# Reshaping a nanobody against the DOCK1 C2 domain

The nanobody covered a patch of β-strands and neighbouring loops on the C2 DOCK-type domain of mouse Dedicator of cytokinesis protein 1. This surface offered aromatic and aliphatic side chains alongside exposed loop backbone.

Target sequence: RNDIYVTLVQGDFDKGSKTTAKNVEVTVSVYDEDGKRLEHVIFPGAGDEAISEYKSVIYYQVKQPRWFETLKVAIPIEDVNRSHLRFTFRHRSSQDSKDKSEKIFALAFVKLMRYDGTTLRDGEHDLIVYKAEAKKLEDAATYLSLPSTKGELEEKGHSATGKGMQSLGSCTISKDSFQISTLVC

Starting nanobody: QLQLVESGGGLVQPGGSLRLSCEASGFTFSNYGMGWYRQAPGKQRELVAYISAFDFPHYADSVKGRFTISRDNAKNTVYLQMNSLRPEDTAIYYCAKLSVGRGGSTEIYWGKGTPVTVSS

Here is the predicted structure of the unmutated complex.
């Protein structure tokens, strides 16, 4: 069992959507390559019980939240190479956070295993924020074919094909930013 | 009964130091992340420093190198050592406990705050 410490560092949502760029909640889950959520693999540092998804603090009226919230993700070794972190973002109203009509507006992800068979490198990762206006982007089979980090996008940016956008006709990279930090123990 | 009791605030000259303490009770202290937030008049409350249940500290850019957060699980206490204080550090400082509910939602339990004034 590998323990991966994931820190939700910060986001900047002032540049993507103009109408509701604040009250951002990020939801963190672990999914496998078949689009199934791994249950009870997140330890949020609140008791001994593992949870299946974590929802960040909401800083009301803030477009550039600074979270610094650290989770422990504990996954069986046999699952790590098929698993990824999934981040969904919602704007929350200032009334009651239990209102469930609010839709995700963006998605980010990152695989826990690199193509070369090594784990995700320790340190900071600038994740690509995708606009999640179409339900198809919420499907892992759809987004896992796309680049996940800005570094990955830059490395492939001089490639002649640019095929990530062809696999999802309505997929749009947001100007929003989201940063995490990871440490594998 | 859950309680967060801050102490150590006060009036200090620029360049001076203060150490804030927050004594916690009513929960298993070592299992929770603890933080210090501050709120200056007319501004939103902001995170200053946070130390996770896994002992990873984090700092706002404005205080890095000057402030140190630490925790003593045996004393159920989180500390904020504030060095090289500046007038812009003037604020009410709040101890905070992060809690996660059954649906995964994170909420902050706030202390009452301790005022810090940096002024000549």
């Amino acid at each position: 069992r590998n323990d991966i410490y994931v820190t939700l560092v910060q986001g900047d949502f002032d540049k993507g959507s103009k109408t509701t760029a604040k009250n951002v909640e990020v939801t963190v889950s672990v999914y496998d390559e078949d689009g199934k959520r791994l249950e009870h693999v997140i330890f949020p540092g609140a008791g001994d019980e593992a949870i299946s998804e974590y929802k960040s603090v909401i800083y009301y009226q803030v477009k550039q939240p600074r979270w610094f919230e650290t989770l422990k993700v504990a996954i069986p070794i046999e699952d790590v190479n098929r698993s990824h972190l999934r981040f969904t973002f919602r704007h929350r109203s200032s009334q009651d956070s239990k209102d469930k009509s609010e839709k995700i507006f963006a998605l980010a992800f990152v695989k826990l295993m690199r193509y070369d068979g090594t784990t995700l490198r320790d340190g900071e990762h600038d994740l690509i924020v995708y606009k999640a206006e179409a339900k198809k982007l919420e499907d892992a089979a759809t987004y896992l074919s796309l680049p996940s980090t800005k570094g990955e996008l830059e490395e492939k940016g001089h490639s002649a094909t640019g095929k990530g956008m062809q696999s999802l006709g309505s997929c749009t990279i947001s100007k929003d930013s989201f940063q995490i930090s990871t440490l594998v123990c | 009964q859950l309680q967060l009791v801050e102490s150590g605030g006060g009036l200090v000259q620029p360049g001076g130091s203060l150490r804030l303490s927050c004594e916690a009770s009513g929960f298993t202290f070592s299992n929770y992340g603890m933080g210090w937030y501050r709120q200056a008049p007319g501004k939103q409350r902001e995170l200053v420093a946070y130390i996770s249940a896994f002992d990873f500290p984090h700092y706002a850019d404005s205080v890095k190198g000057r402030f140190t957060i630490s925790r003593d699980n045996a004393k159920n206490t989180v500390y904020l050592q504030m060095n090289s204080l500046r007038p812009e550090d003037t604020a009410i400082y709040y101890c905070a406990k992060l809690s996660v509910g059954r649906g995964g939602s994170t909420e902050i339990y706030w202390g009452k705050g301790t005022p810090v004034t940096v002024s000549s």

All structures and binding effects here were computed rather than measured, and may be mistaken. Numbering is sequential along each chain, not an antibody scheme.

Initially, the binder's CDR2 lay on the target strands around Y5 and T70, its CDR3 followed target Y54 to V57, and its CDR1 met target A46.

## Variant 1: S105→Q

In CDR3, S105 only grazed target K55. The binder bearing S105→Q was predicted to engage the target about as tightly as the starting design, which remained the current lead. Glutamine hydrogen-bonded to target E25 and rested against target K98, but such polar contacts may only have repaid the cost of displacing water.

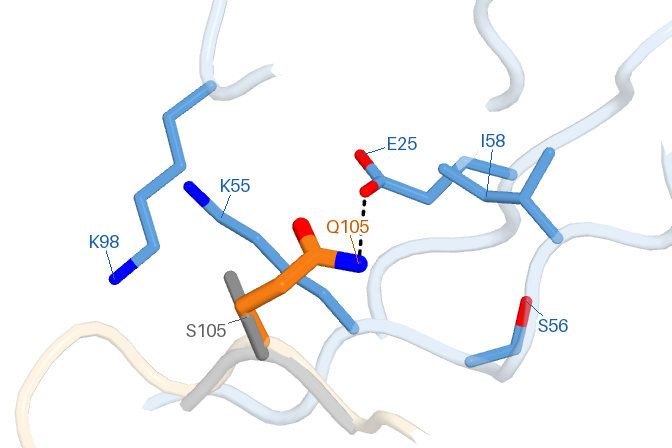
S105→Q near target E25, K55, S56 and K98, with the old side chain gray, the new one orange and target residues blue. Each close-up shows one of several predicted models, with close polar atoms joined by dashes; only those that persist from model to model count as bonds in the text.

## Variant 2: V100→Y

V100 in CDR3 sat against target P44 and Y54. In the prediction, V100→Y seemed to hurt binding. The binder adopted a different pose, with tyrosine against target Y5, F43 to A46 and T70 to K72, largely the patch binder F54 had occupied. The ring was probably too large for valine's site.

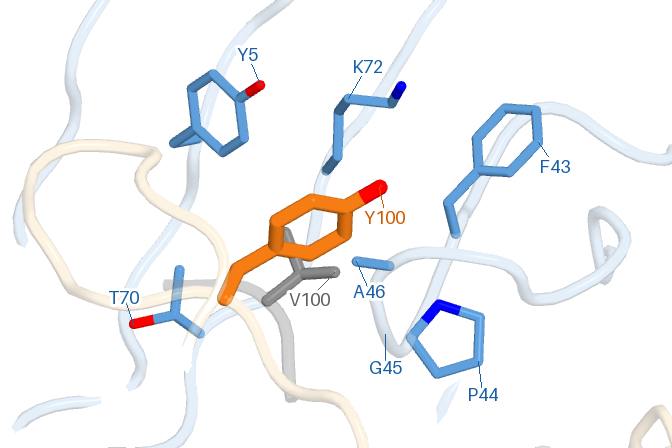
V100→Y near target Y5, F43, P44 and T70, with the old binder laid onto the new pose.

## Variant 3: G103→E

G103 in CDR3 lay at the fringe of target E53 and K55. It seemed from the model that this variant bound about as strongly as the current lead. Glutamate stayed just as peripheral and formed no salt bridge with the lysine, which may explain the indifference.

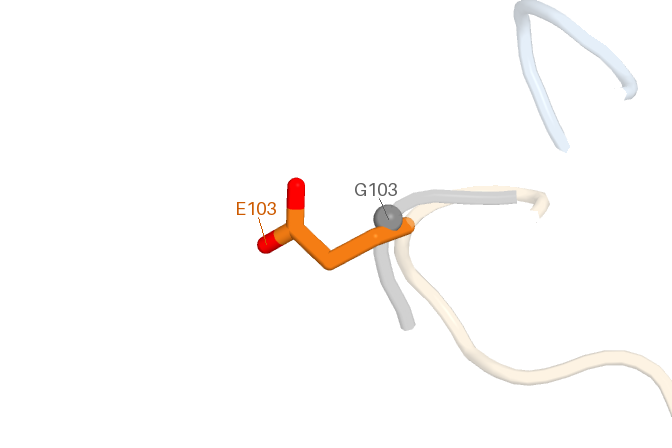
G103→E, with no target residue close enough to draw.

## Variant 4: V100→M + I108→V

These CDR3 residues made nonpolar contacts, V100 with target P44 and Y54, and I108 with target V57. The computed verdict was reduced binding. The pose shifted: methionine traded target Y54 for D48, and the new valine traded target V57 for Y59. Disturbed CDR3 packing was a plausible cause, though neither substitution could be blamed alone.

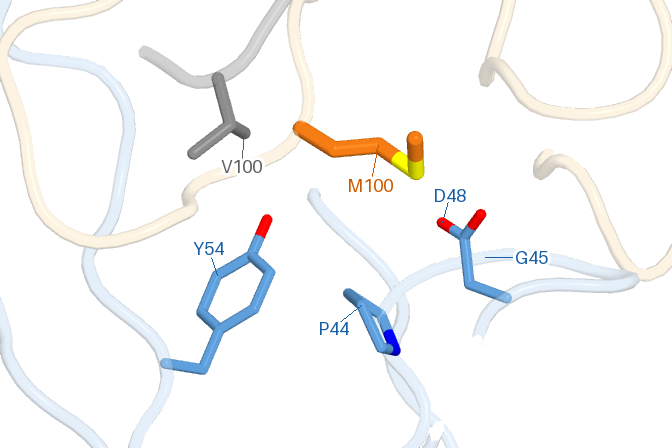
V100→M near target P44, G45, D48 and Y54, with the old binder laid onto the new pose.

## Variant 5: F56→W

F56 in CDR2 leaned on target Y5 and L183. F56→W was expected to weaken the complex. Tryptophan kept target L183 and reached S181 but left Y5, while binder F54 lost target T70. The larger ring apparently fitted this strand surface less well.

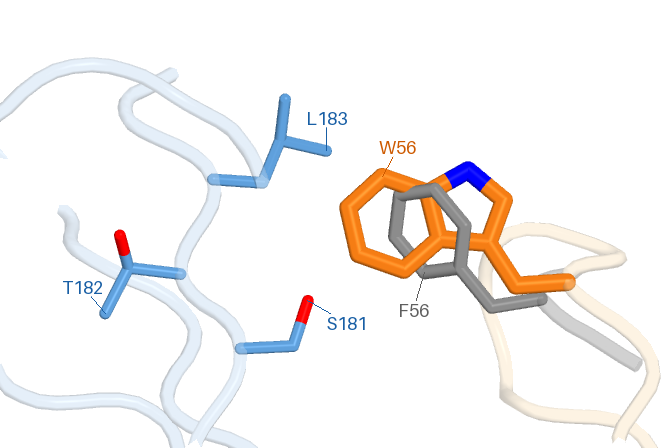
F56→W near target S181, T182 and L183, with the old binder laid onto the new pose.

## Variant 6: T106→W

T106 in CDR3 hydrogen-bonded to target Y54 and the K55 backbone, and nestled against S56 and V57. By prediction, T106→W made a far looser binder. No reliable pose emerged, so its contacts could not be read. Presumably an indole could not fit where the chains ran so close.

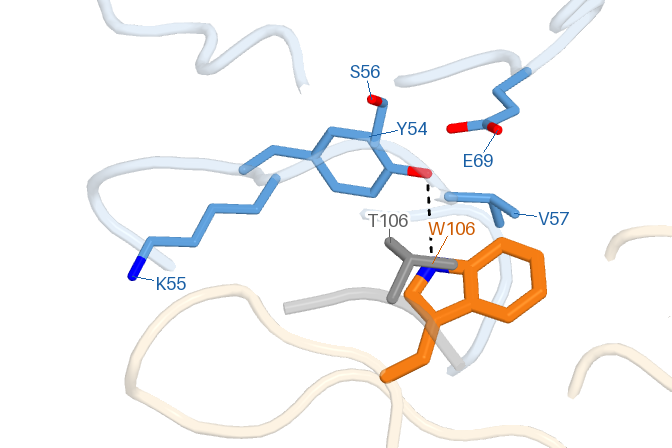
T106→W with target Y54 to V57 and E69.

## Variant 7: T106→N

Asparagine replaced the same threonine beside target Y54 to V57. This binder was predicted to engage the target less tightly than the current lead. Asparagine bonded to the backbone of target K55 and S56, but lost the Y54 hydrogen bond, the main-chain pairing with K55 and the V57 contact. Polarity alone apparently could not replace threonine's geometry.

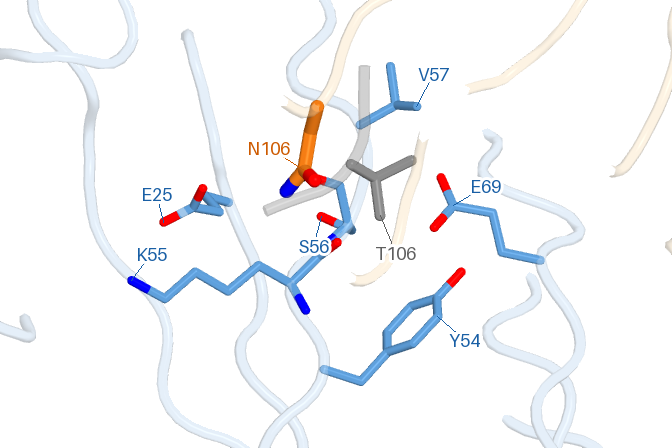
T106→N with target E25, Y54 to V57 and E69.

## Variant 8: F54→M + V100→F

F54 in CDR2 contacted target Y5, G45 and T70 to K72, while binder V100 touched target P44 and Y54. The pair seemed to hurt predicted binding severely, and no dependable pose was found. Losing a central ring or crowding position 100 could each have contributed.

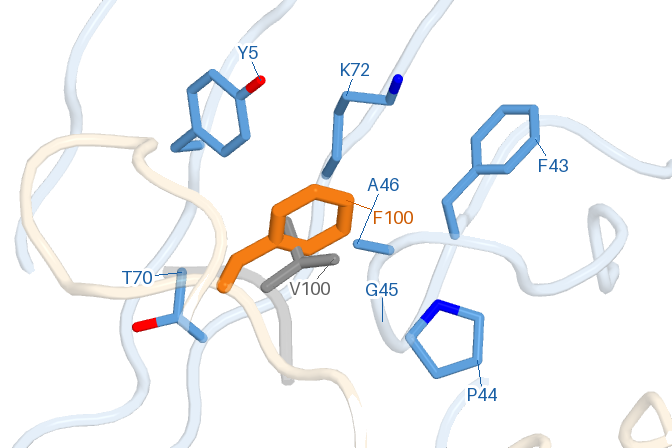
V100→F near target Y5, F43, P44 and T70, with the old binder laid onto the new pose.

## Variant 9: Y32→G + T106→P

Y32 in CDR1 had no persistent target contact, whereas T106 held its hydrogen bonds to target Y54 and K55. In the model, this variant seemed to bind more strongly, and it became the current lead.

Proline lay against target Y54, S56 and V57 without those bonds, and glycine made no stable contact. Target T70 gained a hydrogen bond from binder S52 and a contact with binder F56. These changes did not reveal which substitution helped.

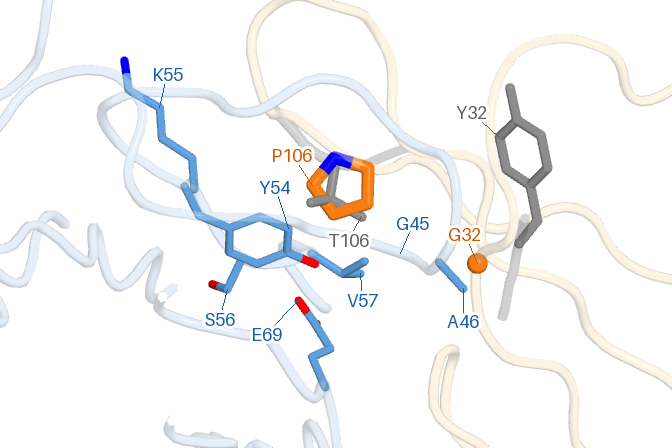
Y32→G + T106→P with target G45, A46, Y54 to V57 and E69.

## Variant 10: G33→D + P106→T

G33 in CDR1 had no lasting contact, and P106 rested on target Y54, S56 and V57. The computed verdict was essentially unchanged binding, so the pair was not kept. Threonine recovered backbone hydrogen bonds, while aspartate only brushed target E69 and T70. An acid near that glutamate might have offset a gain at position 106.

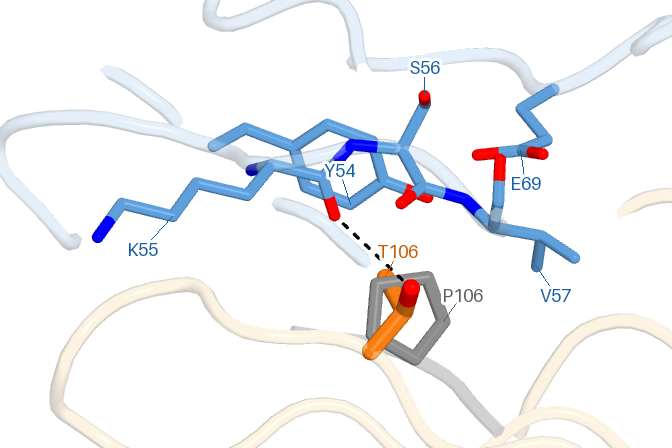
P106→T with target Y54 to V57 and E69.

## Variant 11: N31→Y

In the current lead, N31 of CDR1 lightly touched target A46 and D48. N31→Y was expected to weaken the complex greatly. Tyrosine merely skimmed the same loop, while binder S52 lost its bond to target T70 and binder I108 lost target V57 and Y59. The bulk may have unsettled the wider interface, though local contacts hardly explained so large a drop.

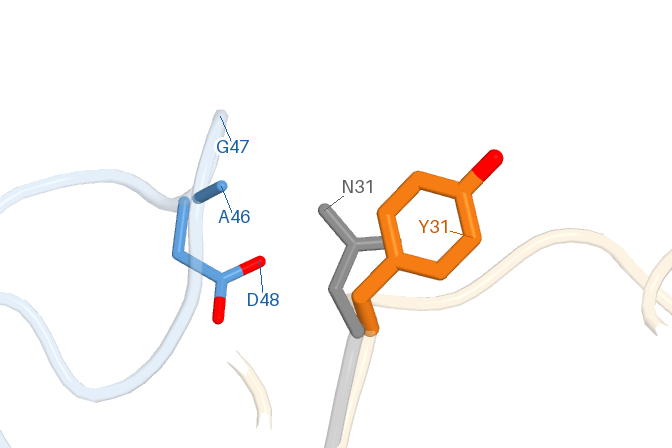
N31→Y with target A46, G47 and D48.

## Variant 12: P106→T

Proline, lying against target Y54, S56 and V57, now reverted to threonine alone. By prediction this made a tighter binder, which became the current lead and differed from the start only by Y32→G.

Threonine regained its hydrogen bonds to target Y54 and K55, the likely source of the gain. In hindsight, Y32→G had carried variant 9, and G33→D had apparently cancelled threonine's benefit in variant 10.

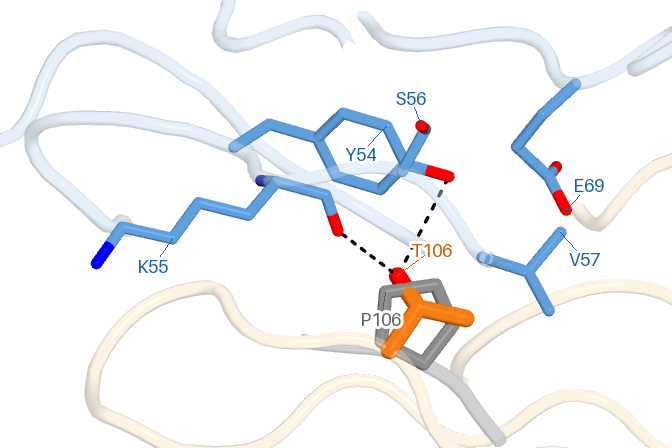
P106→T beside target Y54 to V57 and E69.

## Variant 13: Y59→V

The binder's own Y59, in CDR2, made no consistent target contact. The binder bearing Y59→V was predicted to engage the target slightly more tightly, and became the current lead. Valine made no consistent contact either. Binder N31 settled against target P44, but the contacts offered no direct explanation.

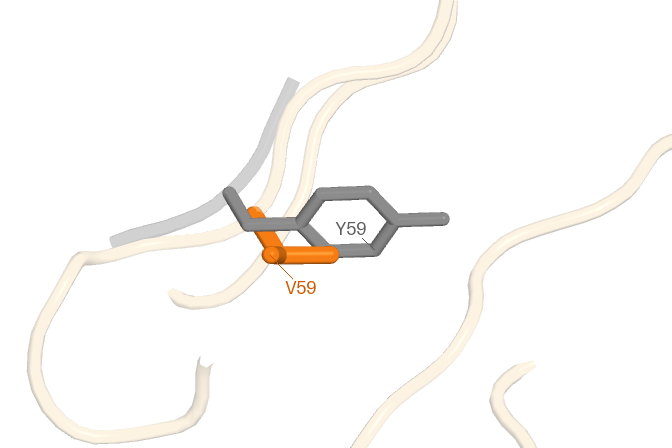
Binder Y59→V, with no target residue close enough to draw.

## Variant 14: G32→Y

By now, G32 in CDR1 formed a main-chain hydrogen bond with target P44. Restoring tyrosine seemed to hurt predicted binding, so glycine stayed. Tyrosine lost that bond and only grazed target D48, while binder N31 left target P44 and binder V100 and T106 lost their links to target Y54. Glycine probably let CDR1 approach the target backbone more closely.

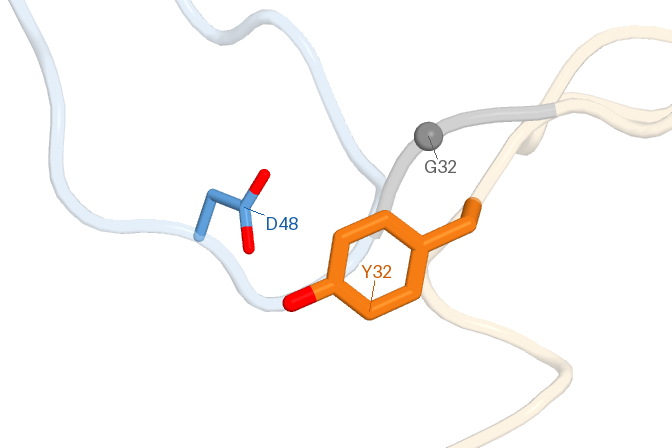
G32→Y with target D48.

## What this target wants from a binder

The best design was variant 13, carrying Y32→G + Y59→V. It was predicted to bind far better than the start, with a confidently modelled interface.

Final sequence: QLQLVESGGGLVQPGGSLRLSCEASGFTFSNGGMGWYRQAPGKQRELVAYISAFDFPHVADSVKGRFTISRDNAKNTVYLQMNSLRPEDTAIYYCAKLSVGRGGSTEIYWGKGTPVTVSS

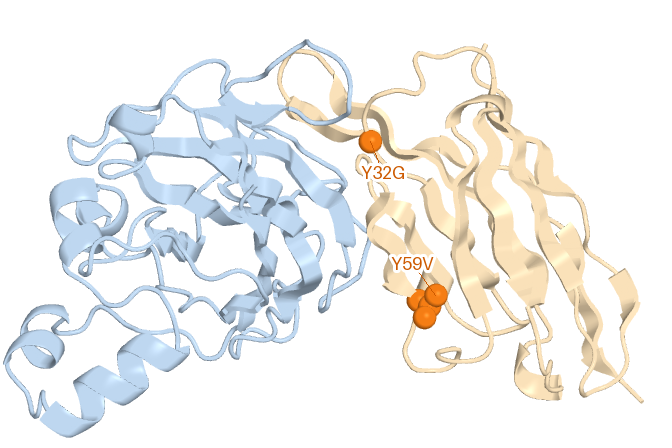
The final complex, with the target pale blue, the binder pale orange and the side chains changed by Y32→G + Y59→V as orange spheres.

The predictions favored phenylalanines at binder positions 54 and 56, covering the strands around target Y5, T70 and L183. In CDR3 they favored a compact valine at 100 against target P44 and Y54, and threonine at 106 bonding to target Y54 and K55. Glycine at binder position 32 suited backbone pairing with target P44, and valine at binder position 59 helped slightly. Around this core, binder L47, Y50 and H58 covered target F68, binder L98 and I108 met target V57, and binder Y37 bonded to target Y59.

The predictions disfavored the bulkier side chains tried at binder positions 31, 32, 56, 100 and 106, and probably an acid at 33. Longer polar side chains at 103 and 105 brought no predicted gain. Overall, they favored close backbone approach and snug packing over added bulk.